A nanobody at the surface of an EthD domain

The target is an EthD domain-containing protein from Rhodobacterales, possibly one domain of a longer chain. All structures and binding effects described here are computed, and none has been measured.

Target sequence: MTLFASIVRRTGPRSQEEMDAYKAAHQKVFGNCADVPTFLRSPKDDTLAAVVGEVHDLEEMRRISRTPEGDALMRKYGFLEQLDYFIEEA

Starting nanobody: QVQLVETGGGLVQPGGSLRLSCTASGFTFSESRMTWYRQAPGKQRELVAVIFAGDSSANYTDSVRGRFTISRDNTKNMVYLQMNSLKPEDTAVYYCNVDRSESWGQGTQVTVSS

This is the structural model for those sequences.
Amino acid sequence: MTLFASIVRRTGPRSQEEMDAYKAAHQKVFGNCADVPTFLRSPKDDTLAAVVGEVHDLEEMRRISRTPEGDALMRKYGFLEQLDYFIEEA
Amino acid sequence: QVQLVETGGGLVQPGGSLRLSCTASGFTFSESRMTWYRQAPGKQRELVAVIFAGDSSANYTDSVRGRFTISRDNTKNMVYLQMNSLKPEDTAVYYCNVDRSESWGQGTQVTVSS
Repeated sequence: MTLFASIVRRTGPRSQEEMDAYKAAHQKVFGNCADVPTFLRSPKDDTLAAVVGEVHDLEEMRRISRTPEGDALMRKYGFLEQLDYFIEEA
Repeated sequence: QVQLVETGGGLVQPGGSLRLSCTASGFTFSESRMTWYRQAPGKQRELVAVIFAGDSSANYTDSVRGRFTISRDNTKNMVYLQMNSLKPEDTAVYYCNVDRSESWGQGTQVTVSS
């Protein structure tokens, strides 16, 4: 289990309703390898966001993100690209 | 090695259309997200659109949504960018890429001018 932070470019901010639906779907798709993350927005740039959470199996999380189910979630979030990511220092 | 070759650029008038093509190799294309970027003179490279591997759906930046369409052909390892209603601000060198690969093609120049 490790803390993971991802800095992403997305199409724009999401409403609370959209974020609630996305969090529920995230649990269904990634729940076996990661907790539902905290989603952070940039106050200066509506297309910049961070996704922060505990990951139990990073390799599995990355594998799932490339499946049809994972891609669909990334698309619904408005994902454009991962700019960088960070893993908790051991 | 990831290799990317962009073609289809040219000179067009405002309101015109172009179709860009990207031939990709060196990775499992059908399982990868593909992206178009552009870089105008004196500016940093910016993302334009991403096409997802699973259902070939796409996301676009606001500046191009409704005018550009990204698509893919997994049998040919190709990604396309159909650009309609072109504006002078779309003038740039266009690049395709995969999951922020550090390998870049030469790009293809798009110039929108009267």

Numbering runs sequentially along each chain, without an antibody scheme. Every edit is to the binder.

The starting design rests its CDR2 loop against a helical stretch of the target and the residues just beyond. Binder Phe52 sits among target Asp71, Met74, Arg75 and Phe79, while binder Asn59 hydrogen bonds to the backbone of the last two. From CDR1, Arg33 forms a salt bridge with target Asp71 and a hydrogen bond to the backbone of target Ser65. Binder Tyr37, Leu47 and Val50 cover a target strand at Leu80 and Glu81. Each step is compared with the working design, the best one so far.

1. It seems from the prediction that aspartate 99 to glutamate is favorable to binding. This CDR3 aspartate forms a salt bridge with target Arg66, whereas the longer glutamate keeps the charge but holds no steady contact. The contacts therefore do not explain the gain. Glu99 joins the working design.

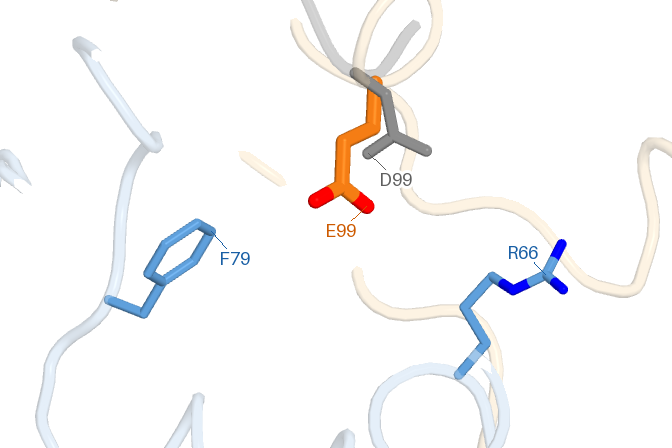
Aspartate 99 to glutamate beside target Arg66 and Phe79, with the old side chain gray, the new one orange and target residues blue. Dashes in these pictures mark polar contacts in a single prediction; the discussion ignores those that don't recur across predictions.

2. With glutamate 31 to leucine, valine 50 to glycine and alanine 53 to valine, the binder is predicted to bind far less avidly. Glu31 only grazes target Arg66, Val50 leans on target Leu80, and the Ala53 backbone hydrogen bonds to target Asp71. The variant cannot be placed reliably, so its contacts are unknown. Glycine may leave Leu80 uncovered, but the edits cannot be separated, and all are dropped.

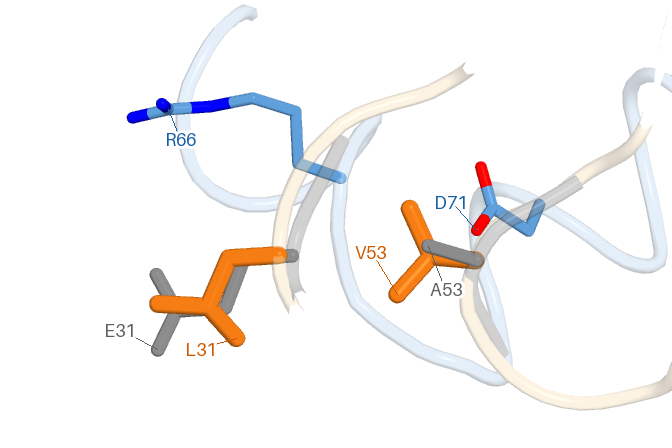
Alanine 53 to valine and glutamate 31 to leucine, laid onto the earlier pose near target Arg66 and Asp71.

3. If glycine 54 to leucine, serine 57 to tyrosine and alanine 58 to isoleucine are made, the binder is expected to bind much worse. Gly54 gives a backbone hydrogen bond to target Asp71, Ser57 hydrogen bonds to target Arg75, and Ala58 brushes that arginine. No trustworthy complex emerges, perhaps because the larger side chains crowd CDR2 against the helix. The working design stands.

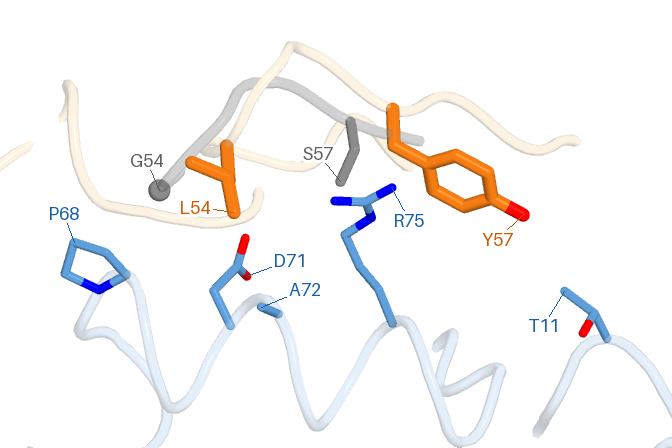
Glycine 54 to leucine and serine 57 to tyrosine, with target Asp71, Ala72 and Arg75.

4. The phenylalanine 52 to proline variant's affinity is estimated to be far below that of the working design. The ring normally nestles among target Asp71, Met74, Arg75 and Phe79, and without it the binding position becomes uncertain. Because this edit comes alone, the loss belongs to it. Proline probably both empties that space and constrains the loop's backbone, so Phe52 stays.

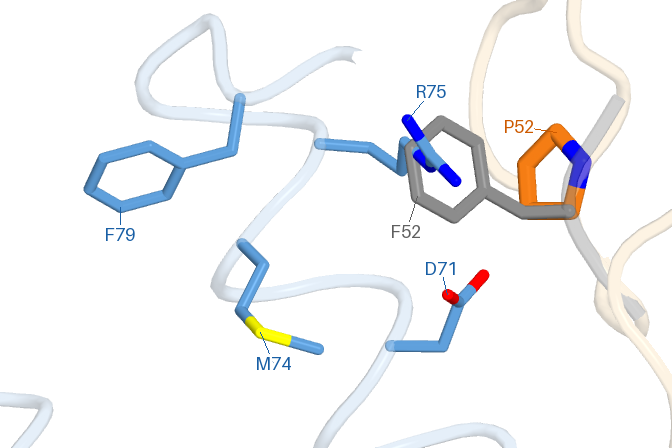
Phenylalanine 52 to proline among target Asp71, Met74, Arg75 and Phe79.

5. Next come glutamate 31 to aspartate and glutamate 99 to tyrosine. Predicted verdict: a large loss. Neither glutamate has a firm contact at this stage, and the variant yields no dependable structure, so contacts explain little. Removing a negative charge from the neighborhood of target Arg66 is one possible cause. Neither edit is kept.

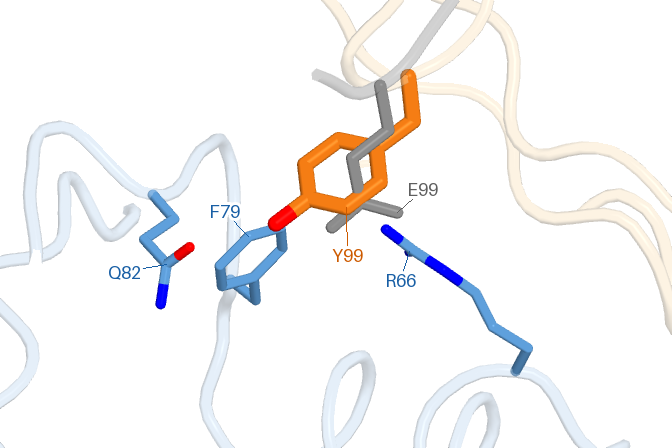
Glutamate 99 to tyrosine, with target Arg66, Phe79 and Gln82.

6. The variant with arginine 33 to proline, valine 50 to alanine and glutamate 99 to valine will presumably show much weaker binding, going by the model. Arg33 here bonds to target Ser65 and Asp71 and lies against target Phe79, while Val50 covers target Leu80 and Glu99 has no steady partner. Proline cannot supply arginine's charge or hydrogen bonds, a plausible though unisolated reason that the variant finds no clear seat. It is set aside.

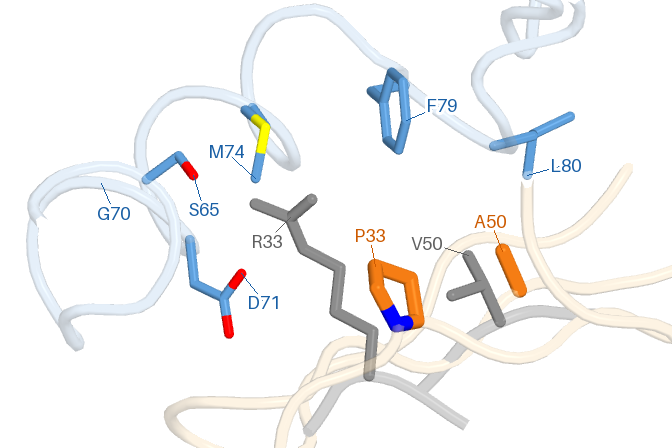
Arginine 33 to proline and valine 50 to alanine, with target Ser65, Asp71, Phe79 and Leu80.

7. It seems that alanine 53 to leucine with arginine 100 to glycine is favorable to predicted binding. Leu53 keeps the backbone hydrogen bond to target Asp71 and adds side-chain contact with that residue and target Arg66, although binder Gly54 loses its own bond to Asp71. Arg100 only skims target Gln82, and glycine makes no lasting contact. Leucine resting on the carbon portions of charged side chains may explain the gain, but so might shedding a positive charge. Both edits are carried forward.

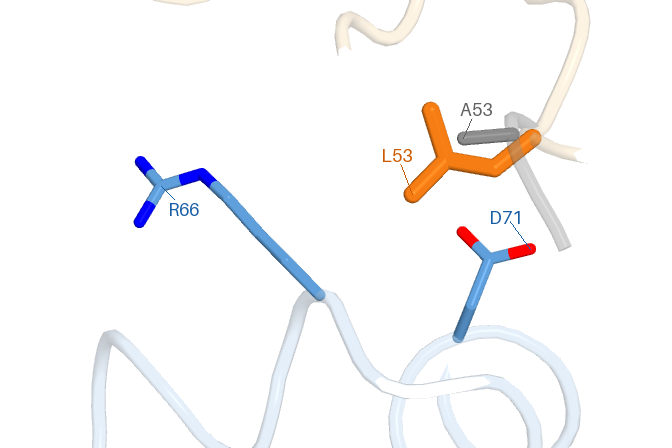
Alanine 53 to leucine beside target Arg66 and Asp71.

8. With glutamate 31 to aspartate, valine 50 to threonine and serine 57 to aspartate, the binder may well bind more avidly, according to the computation. Asp31 turns a glancing contact with target Arg66 into a hydrogen bond from its own backbone. Threonine, shaped like valine, still covers target Leu80 and adds a hydrogen bond to its backbone, and binder Asn59 now touches Leu80 too. Asp57 gives up serine's bond to target Arg75 and sits near the like-charged target Asp71, so not every edit need be helping. All three enter the working design.

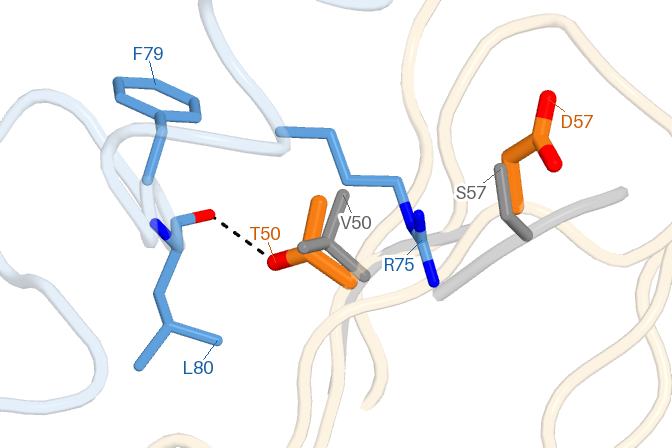
Valine 50 to threonine and serine 57 to aspartate, with target Arg75, Phe79 and Leu80.

9. If aspartate 31 to histidine and phenylalanine 52 to leucine are made, the binder is predicted to bind far worse. The backbone bond from Asp31 to target Arg66 and the ring's contacts around target Met74 give way to an unresolved arrangement. Leucine is hydrophobic but may not fill the space as a flat ring does, though histidine could share the blame. Both are discarded.

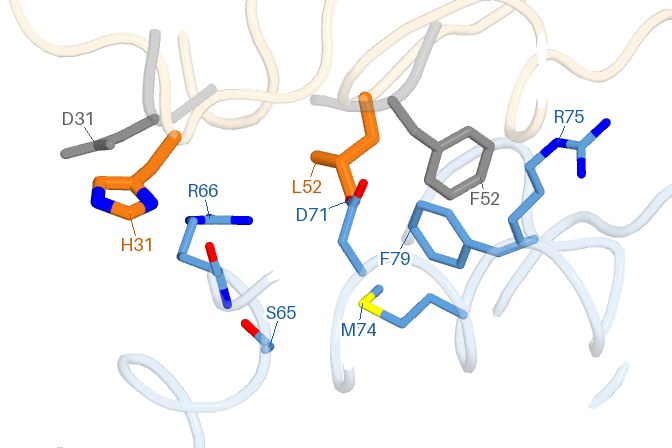
Aspartate 31 to histidine and phenylalanine 52 to leucine, laid onto the earlier pose near target Arg66, Asp71, Met74 and Phe79.

10. With alanine 58 to tryptophan, asparagine 59 to lysine and glutamate 99 to tryptophan, affinity is estimated to be much lower. In the working design, the Ala58 backbone now bonds to target Arg75, and Glu99 has come to form a salt bridge with target Arg66. Asn59 touches target Thr11, Gly78 and Leu80 besides making its backbone bonds. The variant has no credible placement, possibly because it trades a compact amide and an acid for length and bulk. Nothing is retained.

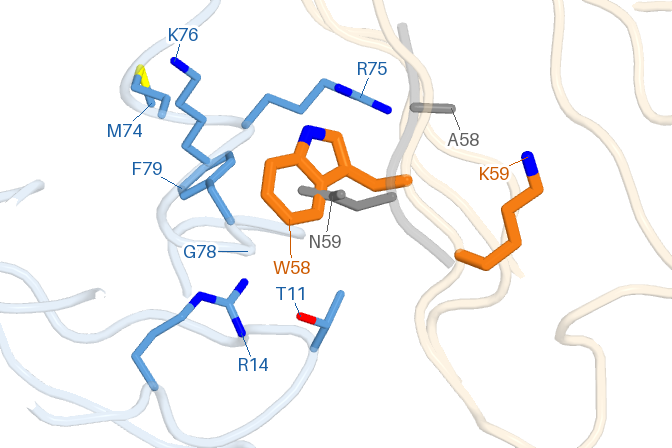
Asparagine 59 to lysine and alanine 58 to tryptophan, laid onto the earlier pose near target Thr11, Arg75, Gly78 and Phe79.

11. Now take aspartate 31 to tyrosine, arginine 33 to tyrosine and glutamate 99 to arginine. Computed verdict: a heavy loss. Arg33 bridges to target Asp71 and rests on target Met74, while both acidic residues engage target Arg66. The model cannot settle the variant, plausibly because Asp71 loses its positive partner and Arg66 meets another arginine. The working design is unchanged.

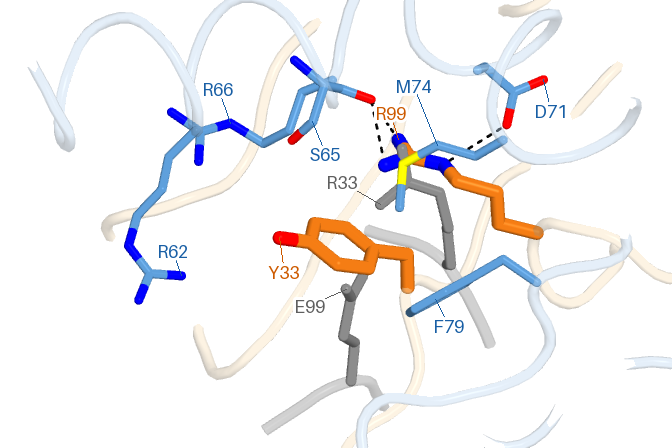
Arginine 33 to tyrosine and glutamate 99 to arginine, with target Ser65, Arg66, Asp71 and Met74.

12. The variant with aspartate 31 to glycine, leucine 53 to valine and asparagine 59 to tyrosine is expected to bind far more weakly than the working design. The original residues engage target Arg66, Asp71 and the loop around Gly78, and their replacements cannot be located with confidence. Valine has less reach than leucine, and tyrosine may be too big for asparagine's place against the target backbone. None goes forward.

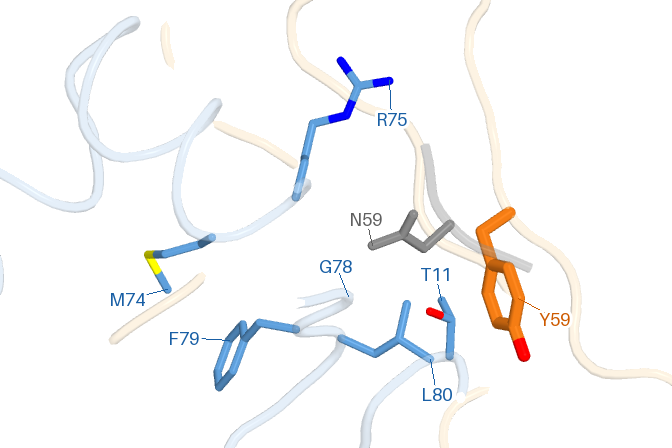
Asparagine 59 to tyrosine, with target Thr11, Arg75, Gly78, Phe79 and Leu80.

13. It seems that threonine 50 to valine with aspartate 57 to glycine is of little consequence for predicted binding. Valine still covers target Leu80, but the hydrogen bond goes, as does binder Asn59's contact with Leu80. Glycine removes the like charge near target Asp71 and only brushes target Arg75. These effects may cancel, or each may be small. The working design keeps Thr50 and Asp57.

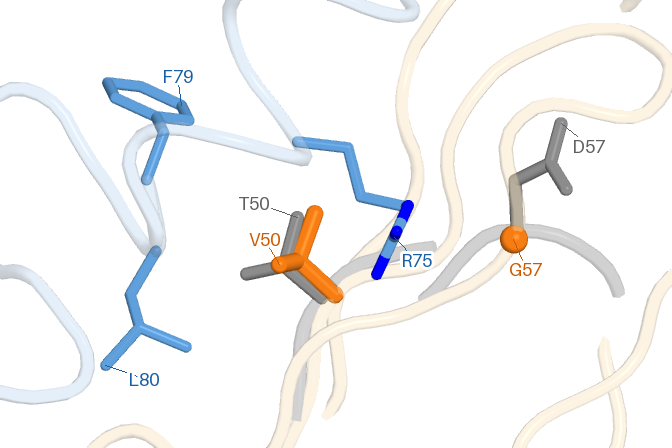
Threonine 50 to valine and aspartate 57 to glycine, with target Arg75, Phe79 and Leu80.

14. With aspartate 31 to serine, arginine 33 to histidine and leucine 53 to lysine, the binder is modelled as binding much less avidly. All three positions face target Arg66 or Asp71, and no convincing complex remains. Histidine is shorter than arginine and mostly uncharged, so it may fail to bridge to Asp71, while lysine could repel Arg66. The edits are dropped.

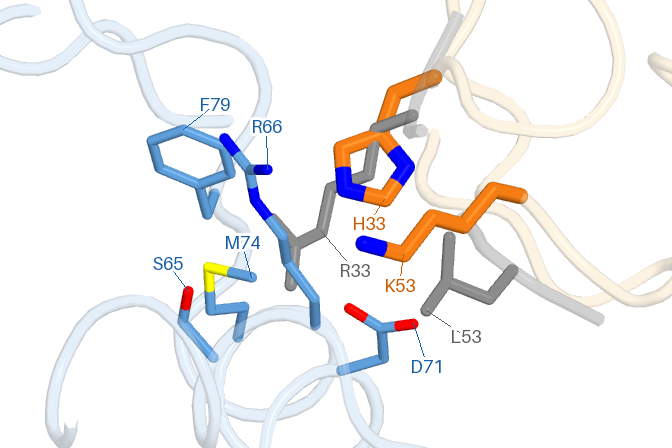
Arginine 33 to histidine and leucine 53 to lysine, with target Ser65, Arg66, Asp71 and Met74.

15. If aspartate 31 to tyrosine and threonine 50 to alanine are made, the binder is expected to bind far worse. Asp31 bonds to target Arg66 and Thr50 to target Leu80, while the variant's footing is unclear. Since valine is tolerated at 50 without a hydroxyl, any harm from alanine more likely reflects its small size, and tyrosine may contribute too. Neither stays.

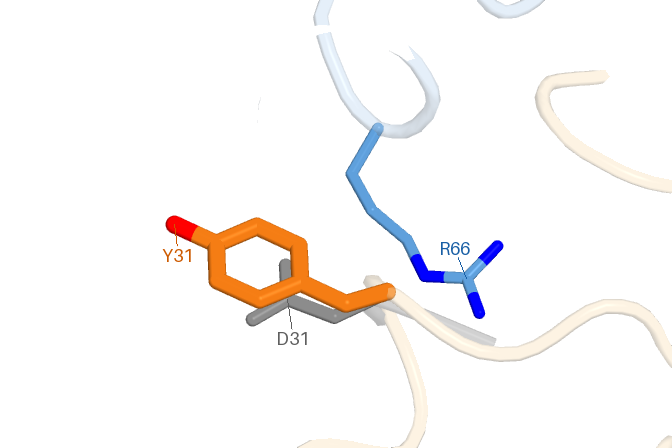
Aspartate 31 to tyrosine, laid onto the earlier pose beside target Arg66.

16. For arginine 33 to glutamine, alanine 58 to asparagine and asparagine 59 to serine, affinity is estimated to fall far below the working design's. The replacements are all polar, yet no firm binding position appears. Glutamine lacks the charge to pair with target Asp71, and serine may be too short to bond to the backbone of target Arg75 and Phe79. The Ala58 bond to Arg75 uses backbone alone, leaving that edit's role unclear. All are set aside.

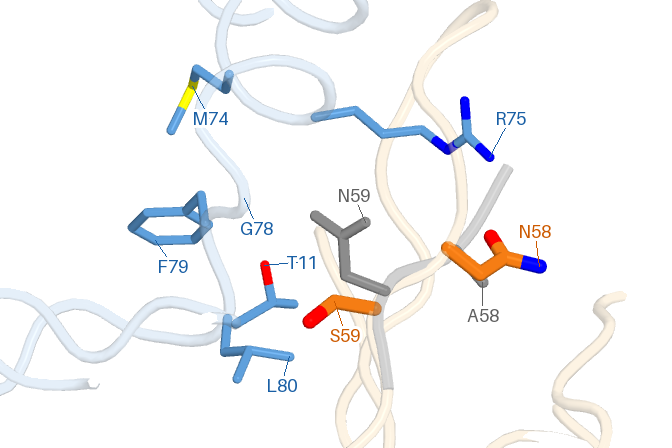
Asparagine 59 to serine and alanine 58 to asparagine, laid onto the earlier pose near target Thr11, Arg75, Gly78 and Phe79.

17. Consider phenylalanine 52 to tyrosine with leucine 53 to phenylalanine. Predicted verdict: a large loss. Tyr52 keeps the ring's contacts and adds a hydrogen bond to the backbone of target Phe79, while Phe53 keeps leucine's contacts and reaches target Thr67. Binder Asp31 and Asp57 even gain salt bridges with target Arg66 and Arg75, respectively. The contacts do not explain the loss, a reminder that extra contacts need not make a better design. The edits are not kept.

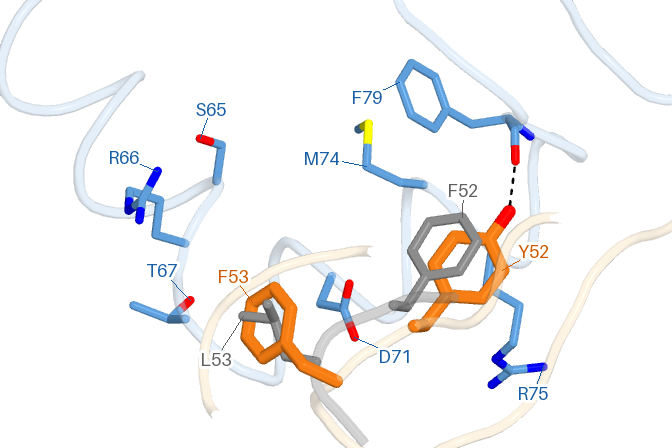
Phenylalanine 52 to tyrosine and leucine 53 to phenylalanine, with target Arg66, Thr67, Asp71, Met74 and Phe79.

18. The variant with threonine 35 to serine and phenylalanine 52 to proline is predicted to show far weaker binding. Thr35 lies at the fringe of target Leu80, while Phe52 is central, and the variant has no well-defined position. Proline alone has a similar effect in step 4, so little can be learned about serine. The working design stands.

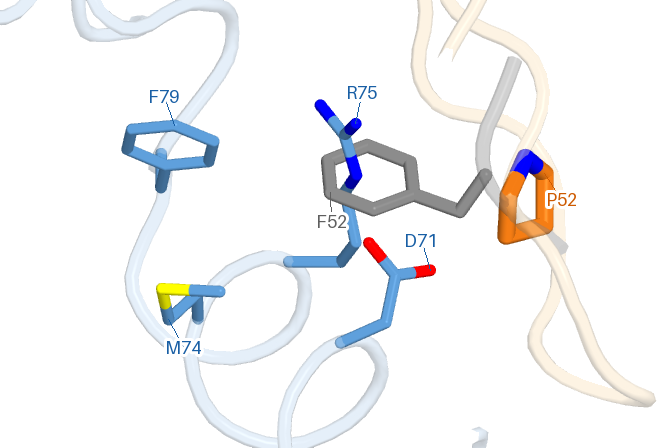
Phenylalanine 52 to proline, with target Asp71, Met74, Arg75 and Phe79.

The best design overall is the one from step 8, carrying Asp31, Thr50, Leu53, Asp57, Glu99 and Gly100. It is predicted to bind far better than the start, with a confidently modelled interface.

Final nanobody: QVQLVETGGGLVQPGGSLRLSCTASGFTFSDSRMTWYRQAPGKQRELVATIFLGDSDANYTDSVRGRFTISRDNTKNMVYLQMNSLKPEDTAVYYCNVEGSESWGQGTQVTVSS

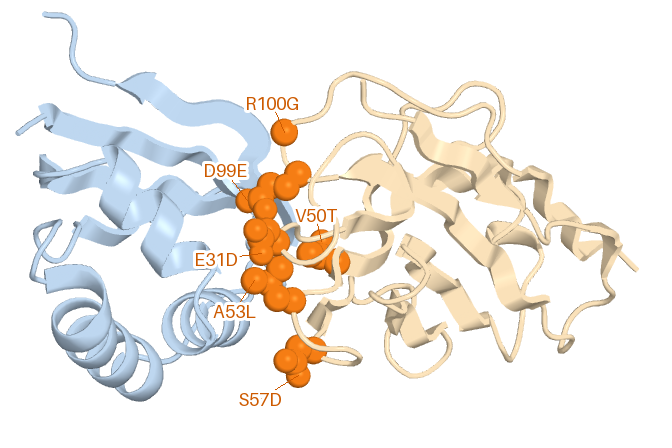
The whole final complex, with the target pale blue, the binder pale orange and side chains that differ from the start as orange spheres.

The predictions favor a binder with phenylalanine at 52, set among target Asp71, Met74, Arg75 and Phe79. They favor arginine at 33 to pair with target Asp71, and asparagine at 59 to bond to the target backbone. Around target Arg66, they favor leucine at 53 and acidic residues at 31 and 99, with glutamate ahead of aspartate at 99. Target Leu80 appears to want a small branched side chain at 50, threonine or valine. Binder Tyr37 and Leu47 cover the same strand but are untested, while 57 tolerates serine, aspartate or glycine and 100 can do without its arginine.

The predictions disfavor proline at 52 most directly. Other warnings rest on grouped edits and are less certain: avoid replacing Phe52, Arg33 or Asn59, shrinking position 50, removing the acids near target Arg66, or putting large side chains at 54, 57 and 58.